Reading an antibody interface on a Streptomyces peptidoglycan-binding protein, one replacement at a time

The target is a peptidoglycan-binding protein from Streptomyces, and the sequence may be only one domain of it.

Target: MDGGPASPANCEPFPGASFFHTGKKSPVIAAMHHRLVAEGCNRYQSSVNADVWGPGDVKSYAAWQQKLDFAGDDANGIPGKTSWDKLKVPNV

The binder is an antibody Fv, a VH paired with a VL.

Starting design: VH: QVKLVQSGAEVKKPGASVKVSCKASGYTFTYYDMAWVRQAPGQGLEWIGEIDPESGKANYAQKFQGRATMTADTSTSTVYMELSSLRSEDTAVYYCARLLRDSSVMAVWGQGTTVTVSS VL: DIQMTQSPSSLSASVGDRVTITCQASQDIGIFLNWYQQKPGKAPKLLIYYVDNLKSGVPSRFSGSGSGTDYTFTISSLQPEDIATYYCQQHYAEPFTFGGGTKVEIK

Structure prediction before any mutation:
Amino acid sequence: MDGGPASPANCEPFPGASFFHTGKKSPVIAAMHHRLVAEGCNRYQSSVNADVWGPGDVKSYAAWQQKLDFAGDDANGIPGKTSWDKLKVPNV
Amino acid sequence: QVKLVQSGAEVKKPGASVKVSCKASGYTFTYYDMAWVRQAPGQGLEWIGEIDPESGKANYAQKFQGRATMTADTSTSTVYMELSSLRSEDTAVYYCARLLRDSSVMAVWGQGTTVTVSS
Amino acid sequence: DIQMTQSPSSLSASVGDRVTITCQASQDIGIFLNWYQQKPGKAPKLLIYYVDNLKSGVPSRFSGSGSGTDYTFTISSLQPEDIATYYCQQHYAEPFTFGGGTKVEIK
């Protein structure tokens, strides 16, 4: 639907890094996927299974981290609170 | 270069307090959290807690809750860890470590501070 | 607390040997496992984070693998400068606990 950033009051809170493991299925991951695409961080090979955490999410999130000027080991594709909050993922 | 320089060795009696400093340089101090880890002689590593130097908010292992206090001084780029009510089993080398950004991965370590608690 | 059981506690190997160290968590810790090297009298040094990510500047002979509760650290060809104690650490849940360490020596 709409990939634009959510208002501060309507952002999905960071669910914790352990939430983001291979095969995890959630509408939170789909909302994140659309936000990453809208931010020009699209590194997905397919739009199929946009709600399932996989290698495309790791690559796309690393691109988001790089856009935030995270570098080297800091841009590892694993969501953290600072980078998540700046992505402004809409609550679901 | 990222560098963490810790204060010198301390000898304390049981019941006293110790405050160890960790001065950071070579990076933007408020961008990275700092952890504290200790190592008793001949033993493994034990996580004490970590602090966000921008907000001053710290999390502690429950074992240290109430005895450990971490603070940060952004004007000097220095983190402090104070341990009170010292016992002989607090004898250890105390390390500060800077985390990876947005993560609890201890990427850069200070040289360590030896704290000896003896009567 | 999550217990990290590391084995062996010590080992002795020749230069060029493949060295394998294991770490077992008392519960599923997913990707939240790091490996550190500590040389005598020195601070620990991060080698590997998130199971299998080699820290920048660390030689490629070091590697990690595993999932769930079982993790492995490997030195593909042991070098003299690899004499150290190696620790795993989980950072899935506080307190972030370490394994007991594995002392690696050259015979």
């Amino acid at each position: 639907m709409d990939g634009g950033p959510a208002s501060p009051a309507n952002c999905e809170p960071f669910p914790g890094a352990s939430f983001f493991h291979t095969g995890k299925k959630s509408p939170v991951i789909a909302a994140m996927h659309h936000r990453l695409v809208a931010e020009g961080c699209n590194r997905y090979q397919s739009s199929v299974n946009a709600d399932v955490w996989g290698p495309g999410d790791v690559k796309s999130y690393a691109a988001w981290q790089q856009k935030l000027d995270f570098a080297g080991d800091d841009a590892n594709g694993i969501p953290g609170k600072t980078s998540w909050d700046k992505l402004k993922v809409p609550n679901v | 270069q990222v560098k963490l320089v810790q204060s010198g060795a301390e000898v304390k009696k049981p019941g006293a307090s110790v405050k160890v400093s960790c001065k950071a340089s070579g990076y933007t101090f408020t961008y990275y959290d700092m952890a504290w880890v200790r190592q008793a002689p001949g033993q493994g590593l034990e996580w004490i807690g970590e602090i966000d130097p921008e907000s001053g908010k710290a999390n502690y292992a429950q074992k240290f809750q109430g005895r450990a206090t971490m603070t940060a001084d952004t004007s000097t780029s220095t983190v402090y860890m104070e341990l009170s009510s010292l016992r002989s089993e607090d004898t250890a080398v105390y390390y500060c470590a800077r985390l990876l950004r947005d993560s609890s991965v201890m990427a850069v370590w200070g040289q360590g501070t030896t704290v000896t608690v003896s009567s | 607390d999550i217990q990290m059981t590391q084995s062996p506690s010590s080992l002795s190997a020749s230069v060029g040997d493949r060295v394998t160290i294991t770490c077992q968590a008392s519960q599923d810790i997913g990707i939240f496992l790091n490996w550190y090297q500590q040389k005598p009298g020195k601070a620990p040094k991060l080698l590997i984070y998130y199971v299998d990510n080699l820290k920048s500047g660390v030689p490629s002979r070091f590697s990690g693998s595993g999932s769930g509760t079982d993790y492995t650290f490997t030195i593909s060809s042991l070098q003299p400068e690899d004499i150290a104690t190696y620790y795993c650490q989980q950072h899935y849940a506080e307190p972030f606990t370490f394994g007991g360490g594995t002392k690696v020596e050259i015979k």

Residues are numbered sequentially along each chain as shown, not by an antibody numbering scheme. Structures and changes in binding alike were predicted by computer, never measured in a lab.

The site combines an acidic loop (Asp69, Asp73, Asp74) with greasier spots at Ala17, Phe70 and Ile78, and a helix carrying Lys81, Thr82 and Ser83. In the starting model, VH Tyr32, Leu100, Arg101 and Asp102 cover the acidic loop, Phe70 and the start of that helix. VL Ile31, Phe32, Tyr49, Tyr50, Ser56 and Tyr92 cover Ala17, Ser18, Asp73, Asn76 and Ile78. Each round began from the best design so far, called the parent sequence.

1. The first round made VL Phe32→Thr + Tyr49→Leu. Phe32, in CDR-L1, lay against target Ala17 and Ser18; Tyr49, a framework residue, packed on Asp73 and hydrogen-bonded to it. The pair was predicted to diminish binding, so the parent sequence stayed. Thr32 only grazed Ser18, and Leu49 made slight contact with Asn76 instead of Asp73. The likely reason is that two broad aromatic rings gave way to smaller side chains.

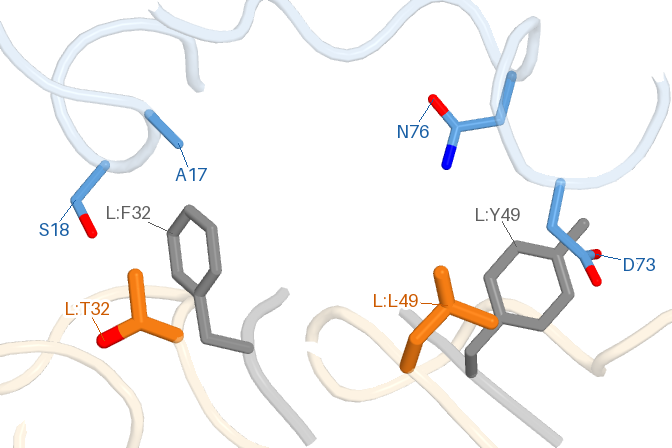
VL Phe32→Thr + Tyr49→Leu near target Ala17, Ser18, Asp73 and Asn76, with old side chains in gray, new ones in orange and target residues in blue. In every panel, a dashed line is a polar contact in that particular model; the text goes by what most predictions agree on, which may be fewer bonds.

2. Next came VH Leu99→Pro + VL Tyr49→Phe. Leu99, in CDR-H3, had no steady contact with the target; Tyr49 held Asp73 as before. Together they were predicted to boost binding, and both entered the parent sequence. Pro99 still touched nothing on the target, while Phe49 packed on Asp73 and Asn76. Phe49 kept the aromatic ring but gave up the hydrogen bond, so the contacts do not settle which replacement helped.

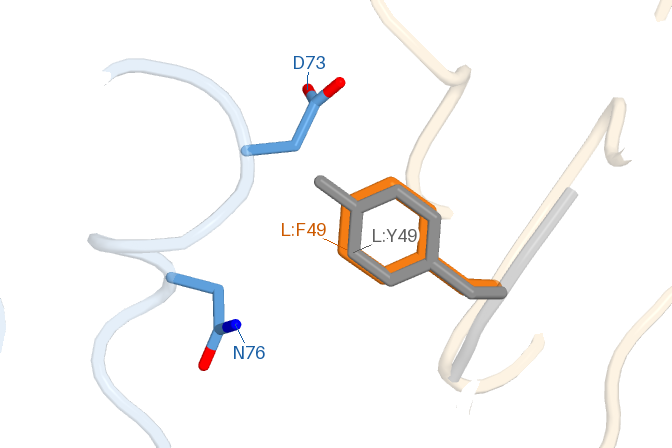
VL Tyr49→Phe beside target Asp73 and Asn76.

3. This round combined VH Arg101→Gly with VL Ile31→Val + Tyr50→Ile. Arg101, in CDR-H3, packed on Phe70 and Asp74 and hydrogen-bonded to Asp74 through its backbone. Ile31 touched Ile78, and Tyr50, in CDR-L2, covered Asn76 and Ile78. The trio was predicted to diminish binding strongly and was dropped. The pose shifted: Gly101 kept only its backbone bond, Val31 lost its contact, and Ile50 reached only Ile78. Losing a positive side chain beside Asp74 probably hurt, though three changes came together.

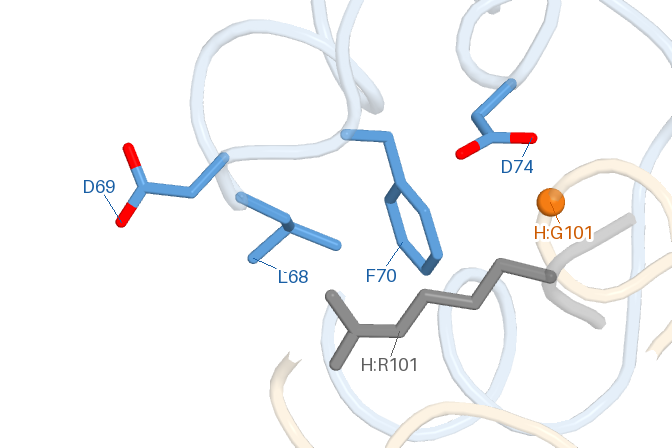
VH Arg101→Gly near target Leu68, Asp69, Phe70 and Asp74.

4. VH Tyr32→Leu + VL Lys55→Arg followed. In the parent sequence, Tyr32 of CDR-H1 packed on Asp74 and hydrogen-bonded to it, while Lys55 of CDR-L2 formed a salt bridge with Asp73. A large predicted loss of binding resulted, and neither was kept. The model found no reliable placement for the variant, so its contacts cannot be read. Arginine keeps lysine's charge, whereas leucine cannot hydrogen-bond through its side chain, which makes Tyr32 the likelier culprit, though not a proven one.

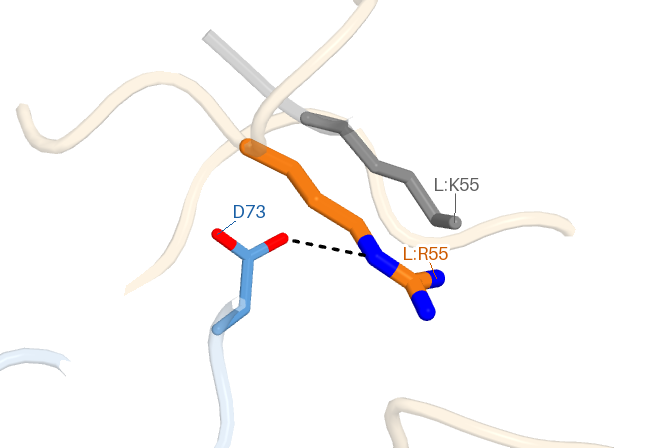
VL Lys55→Arg facing target Asp73.

5. VL Tyr50→Gln + Tyr92→Glu changed two aromatic residues. Tyr50 packed on Asn76 and Ile78; Tyr92, in CDR-L3, packed on Ser18. The pair was predicted to diminish binding, and the parent sequence was unchanged. Gln50 held on to Ile78 but not Asn76, and Glu92 had only a faint contact with Ser18. Polar side chains without rings probably offered less packing surface here.

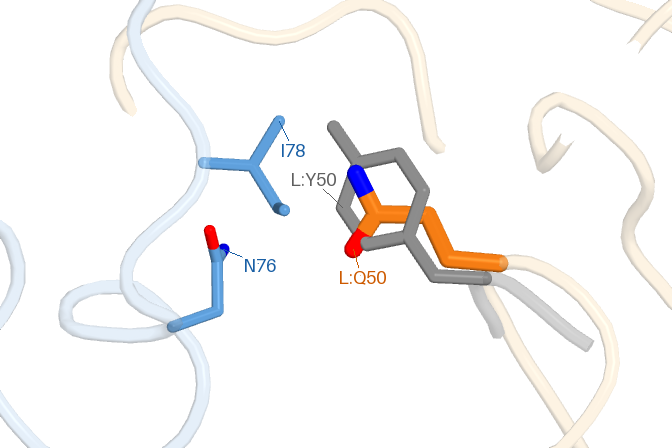
VL Tyr50→Gln near target Asn76 and Ile78.

6. VL Phe49→Tyr + His91→Asp restored the starting residue at position 49. Phe49 packed on Asp73 and Asn76, and His91, in CDR-L3, had no steady contact. Predicted binding was essentially unchanged, so the parent sequence stood. Tyr49 regained its hydrogen bond to Asp73, but the salt bridge from Lys55 to the same aspartate disappeared. One polar contact may simply have been traded for another.

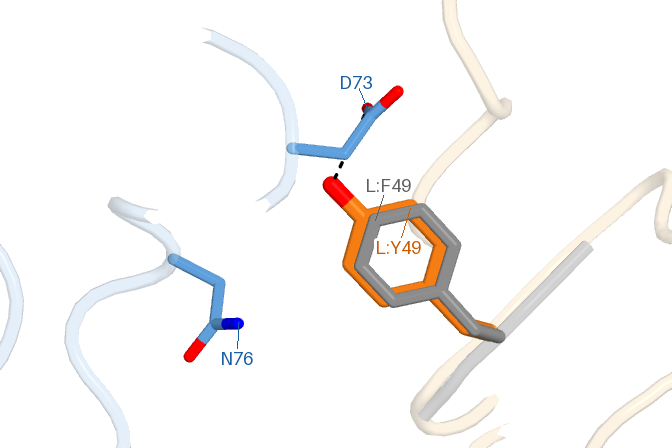
VL Phe49→Tyr beside target Asp73 and Asn76.

7. Three contact residues changed at once: VH Arg101→Asn + Asp102→Ser and VL Phe32→His. Arg101 sat on Phe70 and Asp74. Asp102 touched Phe70, Gly80 and Thr82 and hydrogen-bonded to Thr82 and Ser83. Phe32 covered Ala17 and Ser18. The set was predicted to diminish binding severely and went no further. No trustworthy pose emerged. Both charged CDR-H3 side chains had become neutral, a plausible cause, but the round cannot separate the three.

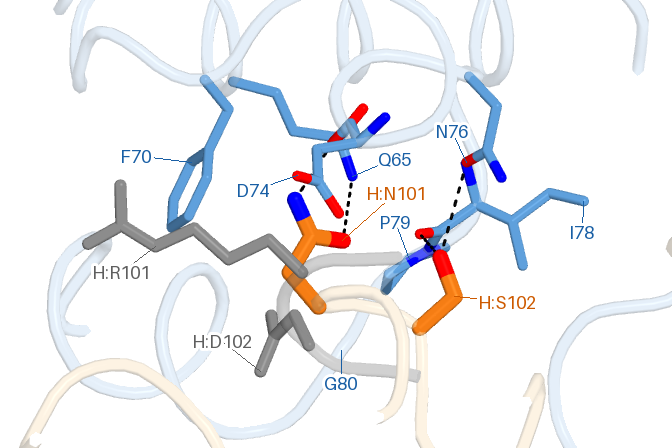
VH Arg101→Asn + Asp102→Ser near target Phe70, Asp74, Gly80 and neighboring residues.

8. VL Phe32→Tyr + Ser56→Arg came next. Phe32 packed on Ala17 and Ser18, while Ser56, in CDR-L2, hydrogen-bonded to Asp73 through both backbone and side chain. Binding was predicted to stay about level, and the parent sequence was retained. Tyr32 packed on Ala17 and hydrogen-bonded to its backbone, but left Ser18. Arg56 packed on Gly72 and Asp73 and kept its backbone bond, while Lys55 lost its salt bridge. Two positive side chains may have been competing for one aspartate.

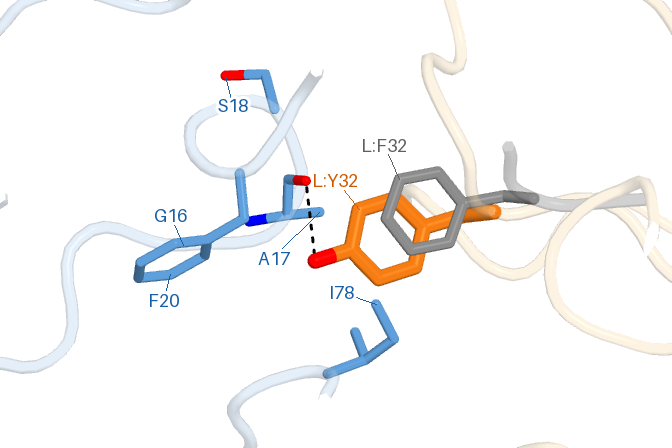
VL Phe32→Tyr near target Ala17, Ser18 and Ile78.

9. VH Asp102→Ser + VL Ser56→Lys returned to two polar positions: Asp102, bonded to Thr82 and Ser83, and Ser56, bonded to Asp73. The outcome was a steep predicted drop in binding, and the parent sequence remained. Again the variant had no dependable pose. Serine is smaller than aspartate and uncharged, so it probably could not replace Asp102's contacts, although Lys56 may have contributed.

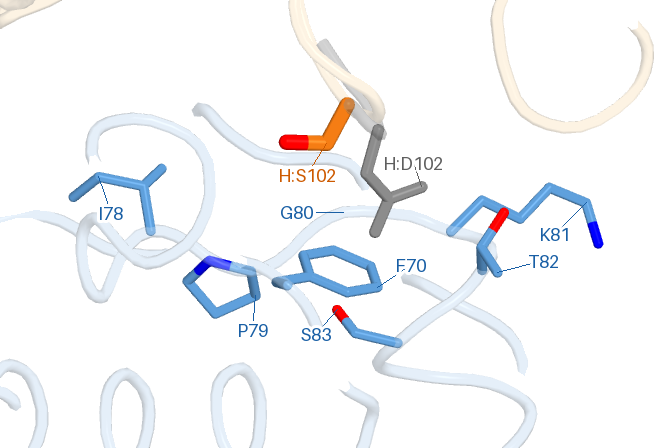
VH Asp102→Ser near target Phe70, Gly80, Thr82 and Ser83, with the variant laid onto the earlier design's pose.

10. VH Arg101→Ile + Asp102→Gly altered both neighbors in CDR-H3, the first resting on Phe70 and Asp74, the second bonded to Thr82 and Ser83. Together they were predicted to diminish binding greatly and were discarded. The model gave no clear placement. Neither isoleucine nor glycine has a charged or hydrogen-bonding side chain, which probably matters at so polar a spot.

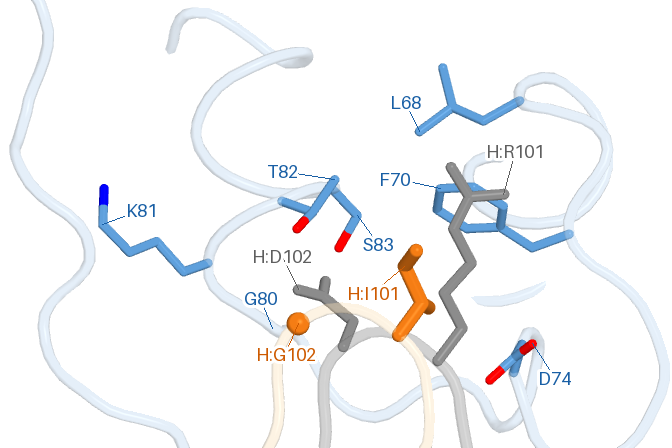
VH Arg101→Ile + Asp102→Gly near target Phe70, Asp74, Thr82 and Ser83.

11. VH Leu100→Phe + VL Phe49→Met affected two residues that both packed on Asp73, with Phe49 also reaching Asn76. Binding was predicted to fall sharply, leaving the parent sequence in place. With no confident arrangement to inspect, the cause stays open; the bulkier Phe100 may have crowded the loop, or the missing ring at position 49 may have mattered.

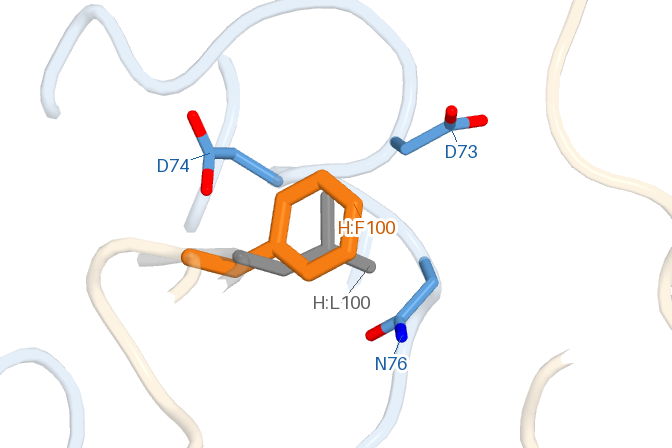
VH Leu100→Phe near target Asp73, Asp74 and Asn76.

12. VL Val51→Ala + His91→Asn changed one residue in CDR-L2 and one in CDR-L3, neither in steady contact with the target. The pair was predicted to boost binding and was carried into the parent sequence. The new residues touched nothing on the target either. Elsewhere, VH Asp102 gained a hydrogen bond to the backbone of Gly80, and VL Phe32 now packed on Ile78 too. How the replacements led to this is not clear from the contacts.

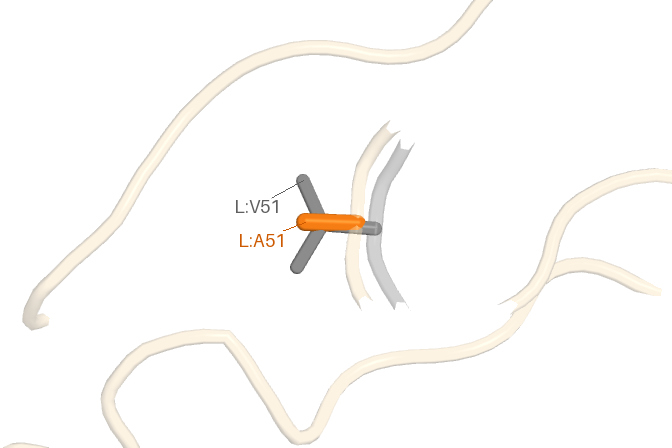
VL Val51→Ala, with no target residue close enough to be drawn.

13. VH Arg101→Leu + VL Ser56→Arg paired a fresh choice at 101 with a replacement seen before. Arg101 packed on Phe70 and Asp74; Ser56 bonded to Asp73. The pair was predicted to diminish binding by a wide margin and was rejected. Leu101 kept the same listed contacts, including the backbone bond, yet Asp102 lost its packing on Phe70 and its bonds to the backbones of Gly80 and Ser83. Since Arg56 had been tolerated in round 8, the missing positive charge at 101 is the likelier cause.

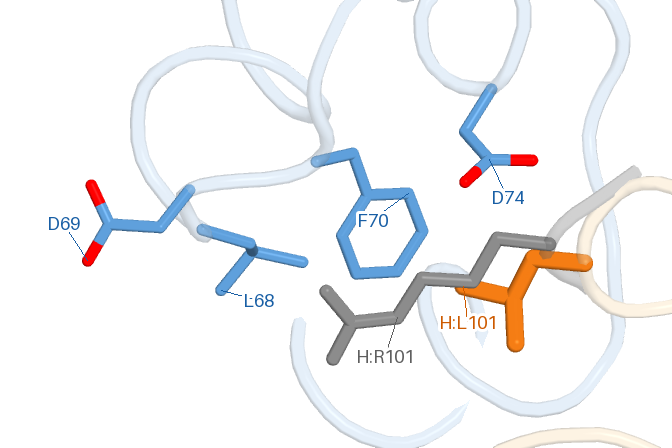
VH Arg101→Leu near target Leu68, Asp69, Phe70 and Asp74.

14. VH Asp102→Phe + VL Tyr50→Asp swapped an acid for a ring and a ring for an acid. Asp102 now hydrogen-bonded to the backbones of Gly80, Lys81, Thr82 and Ser83 as well as to the side chains of Thr82 and Ser83; Tyr50 packed on Asn76 and Ile78. A severe predicted loss followed, and the parent sequence was kept. The variant's pose was unreliable. Phenylalanine's side chain cannot form those hydrogen bonds, a probable part of the problem.

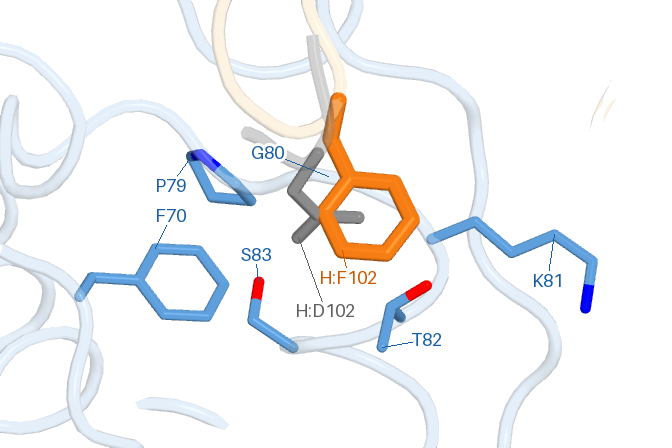
VH Asp102→Phe near target Phe70, Gly80, Lys81, Thr82 and Ser83, with the variant laid onto the earlier design's pose.

15. VH Tyr32→His + Asp102→Asn made milder changes at two contact positions. Tyr32 packed on and bonded to Asp74, and Asp102 held its network around Thr82 and Ser83. Even so, the pair was predicted to diminish binding heavily, and the parent sequence did not change. His32 scarcely met Asp74. Asn102 still packed on Phe70, Gly80 and Thr82 but kept only some of the hydrogen bonds. Asparagine nearly matches aspartate in size, so the lost charge may matter, alongside the weakened contact at 32.

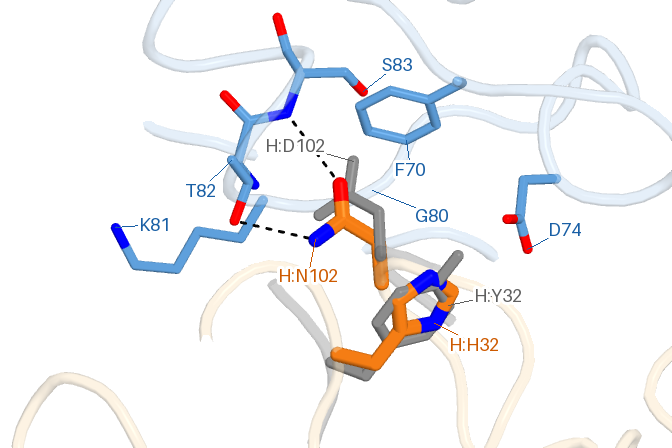
VH Tyr32→His + Asp102→Asn near target Phe70, Asp74, Thr82 and Ser83.

16. VH Tyr32→Val + Asp102→Lys touched the same two positions, with the same contacts at stake. It was predicted to diminish binding drastically, and neither residue was adopted. No clear pose was found. Lysine reverses the charge at 102, close to the target's own Lys81, while valine removes the ring and hydrogen bond at 32; either could explain the drop.

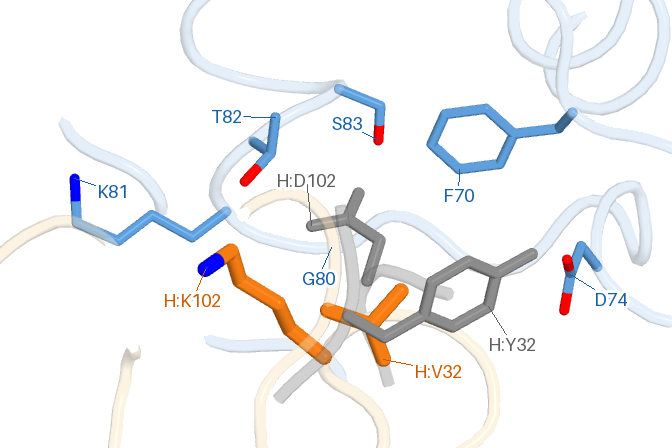
VH Tyr32→Val + Asp102→Lys near target Phe70, Asp74, Lys81, Thr82 and Ser83, with the variant laid onto the earlier design's pose.

17. VH Leu100→Tyr + VL Phe32→Tyr added two hydroxyl groups. Leu100 packed on Asp73, and Phe32 on Ala17, Ser18 and Ile78. The result was a large predicted decline, so the parent sequence held. Tyr100 actually gained a hydrogen bond to Asp73 and packing on Asp74. Tyr32 bonded to the backbone of Ala17 but left Ser18 and Ile78, and Asp102 lost several contacts at Lys81 and Thr82. The larger Tyr100 may have disturbed its neighbor Asp102.

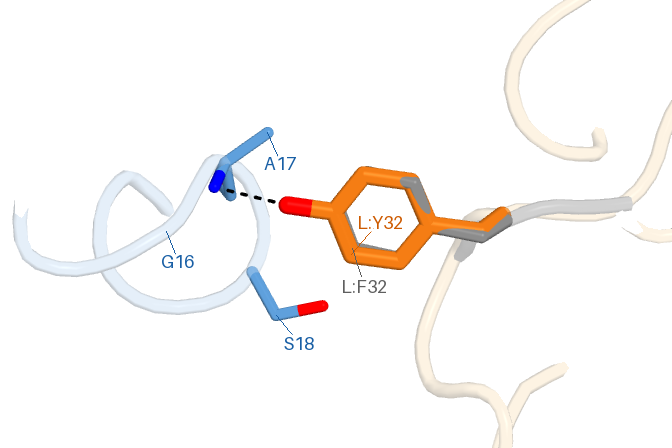
VL Phe32→Tyr near target Gly16, Ala17 and Ser18, with the old binder laid onto the new pose.

18. VH Lys57→Glu + Ser104→Thr joined VL Phe49→Tyr. Lys57, in CDR-H2, and Ser104, in CDR-H3, had no steady target contact; Phe49 packed on Asp73. The trio was predicted to boost binding and became the new parent sequence. Glu57 and Thr104 still made no contact, Tyr49 added a hydrogen bond to Asp73, and Lys55 packed on that aspartate while keeping its salt bridge. The extra polar contact may have helped, but the same change at 49 was neutral in round 6, so the credit remains shared.

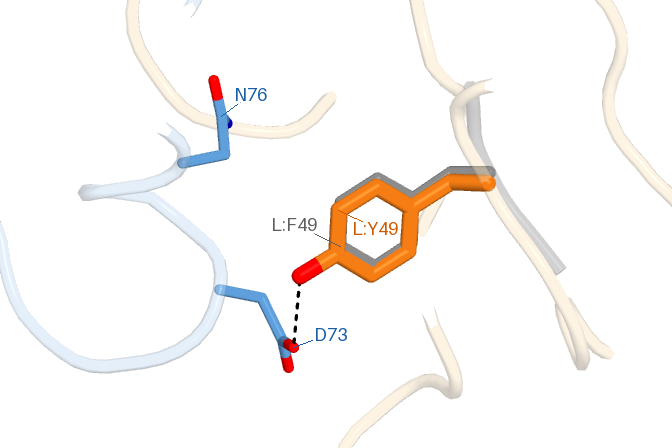
VL Phe49→Tyr beside target Asp73 and Asn76.

The design from round 18 was the overall best, with predicted binding far stronger than the starting design's.

Final design: VH: QVKLVQSGAEVKKPGASVKVSCKASGYTFTYYDMAWVRQAPGQGLEWIGEIDPESGEANYAQKFQGRATMTADTSTSTVYMELSSLRSEDTAVYYCARPLRDSTVMAVWGQGTTVTVSS VL: DIQMTQSPSSLSASVGDRVTITCQASQDIGIFLNWYQQKPGKAPKLLIYYADNLKSGVPSRFSGSGSGTDYTFTISSLQPEDIATYYCQQNYAEPFTFGGGTKVEIK

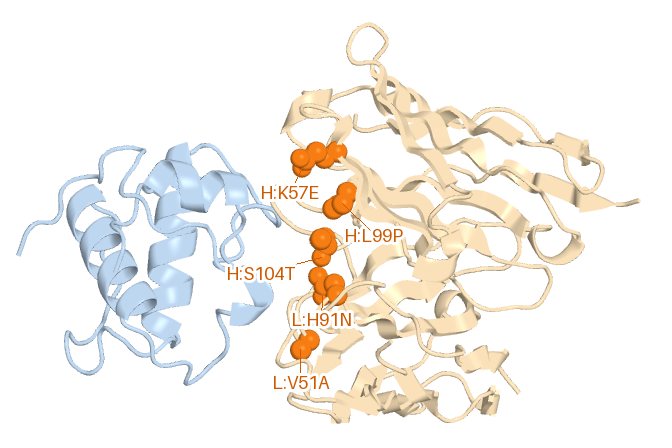
The whole final complex, with the target in pale blue, the binder in pale orange and the side chains that differ from the start as orange spheres.

What does this target want from a binder? The predictions favor a charged pair in CDR-H3. VH Arg101 sets a positive side chain by Asp74, and Gly, Asn, Ile and Leu all fared far worse there. VH Asp102 hydrogen-bonds around Thr82 and Ser83, and Ser, Gly, Phe, Asn and Lys all failed to replace it. Each of these came with other changes, but the pattern is consistent.

With similar caution, keep VH Tyr32 against Asp74 and avoid Leu, His or Val. Keep Leu100 rather than a larger aromatic residue.

On VL, the predictions favor aromatic side chains at 32, 49, 50 and 92. Position 49 accepted Phe or Tyr, but Leu and Met appeared only in weaker designs. At 32, Phe is the safer choice, since Tyr had mixed results. Lys55 and Ser56 suit Asp73; Arg56 was tolerated once.

Finally, the five residues that separate the final design from the start, VH Glu57, Pro99 and Thr104 and VL Ala51 and Asn91, make no steady target contact. Positions behind the interface are therefore worth exploring while the contact residues stay fixed, even when the model does not show why a change helps.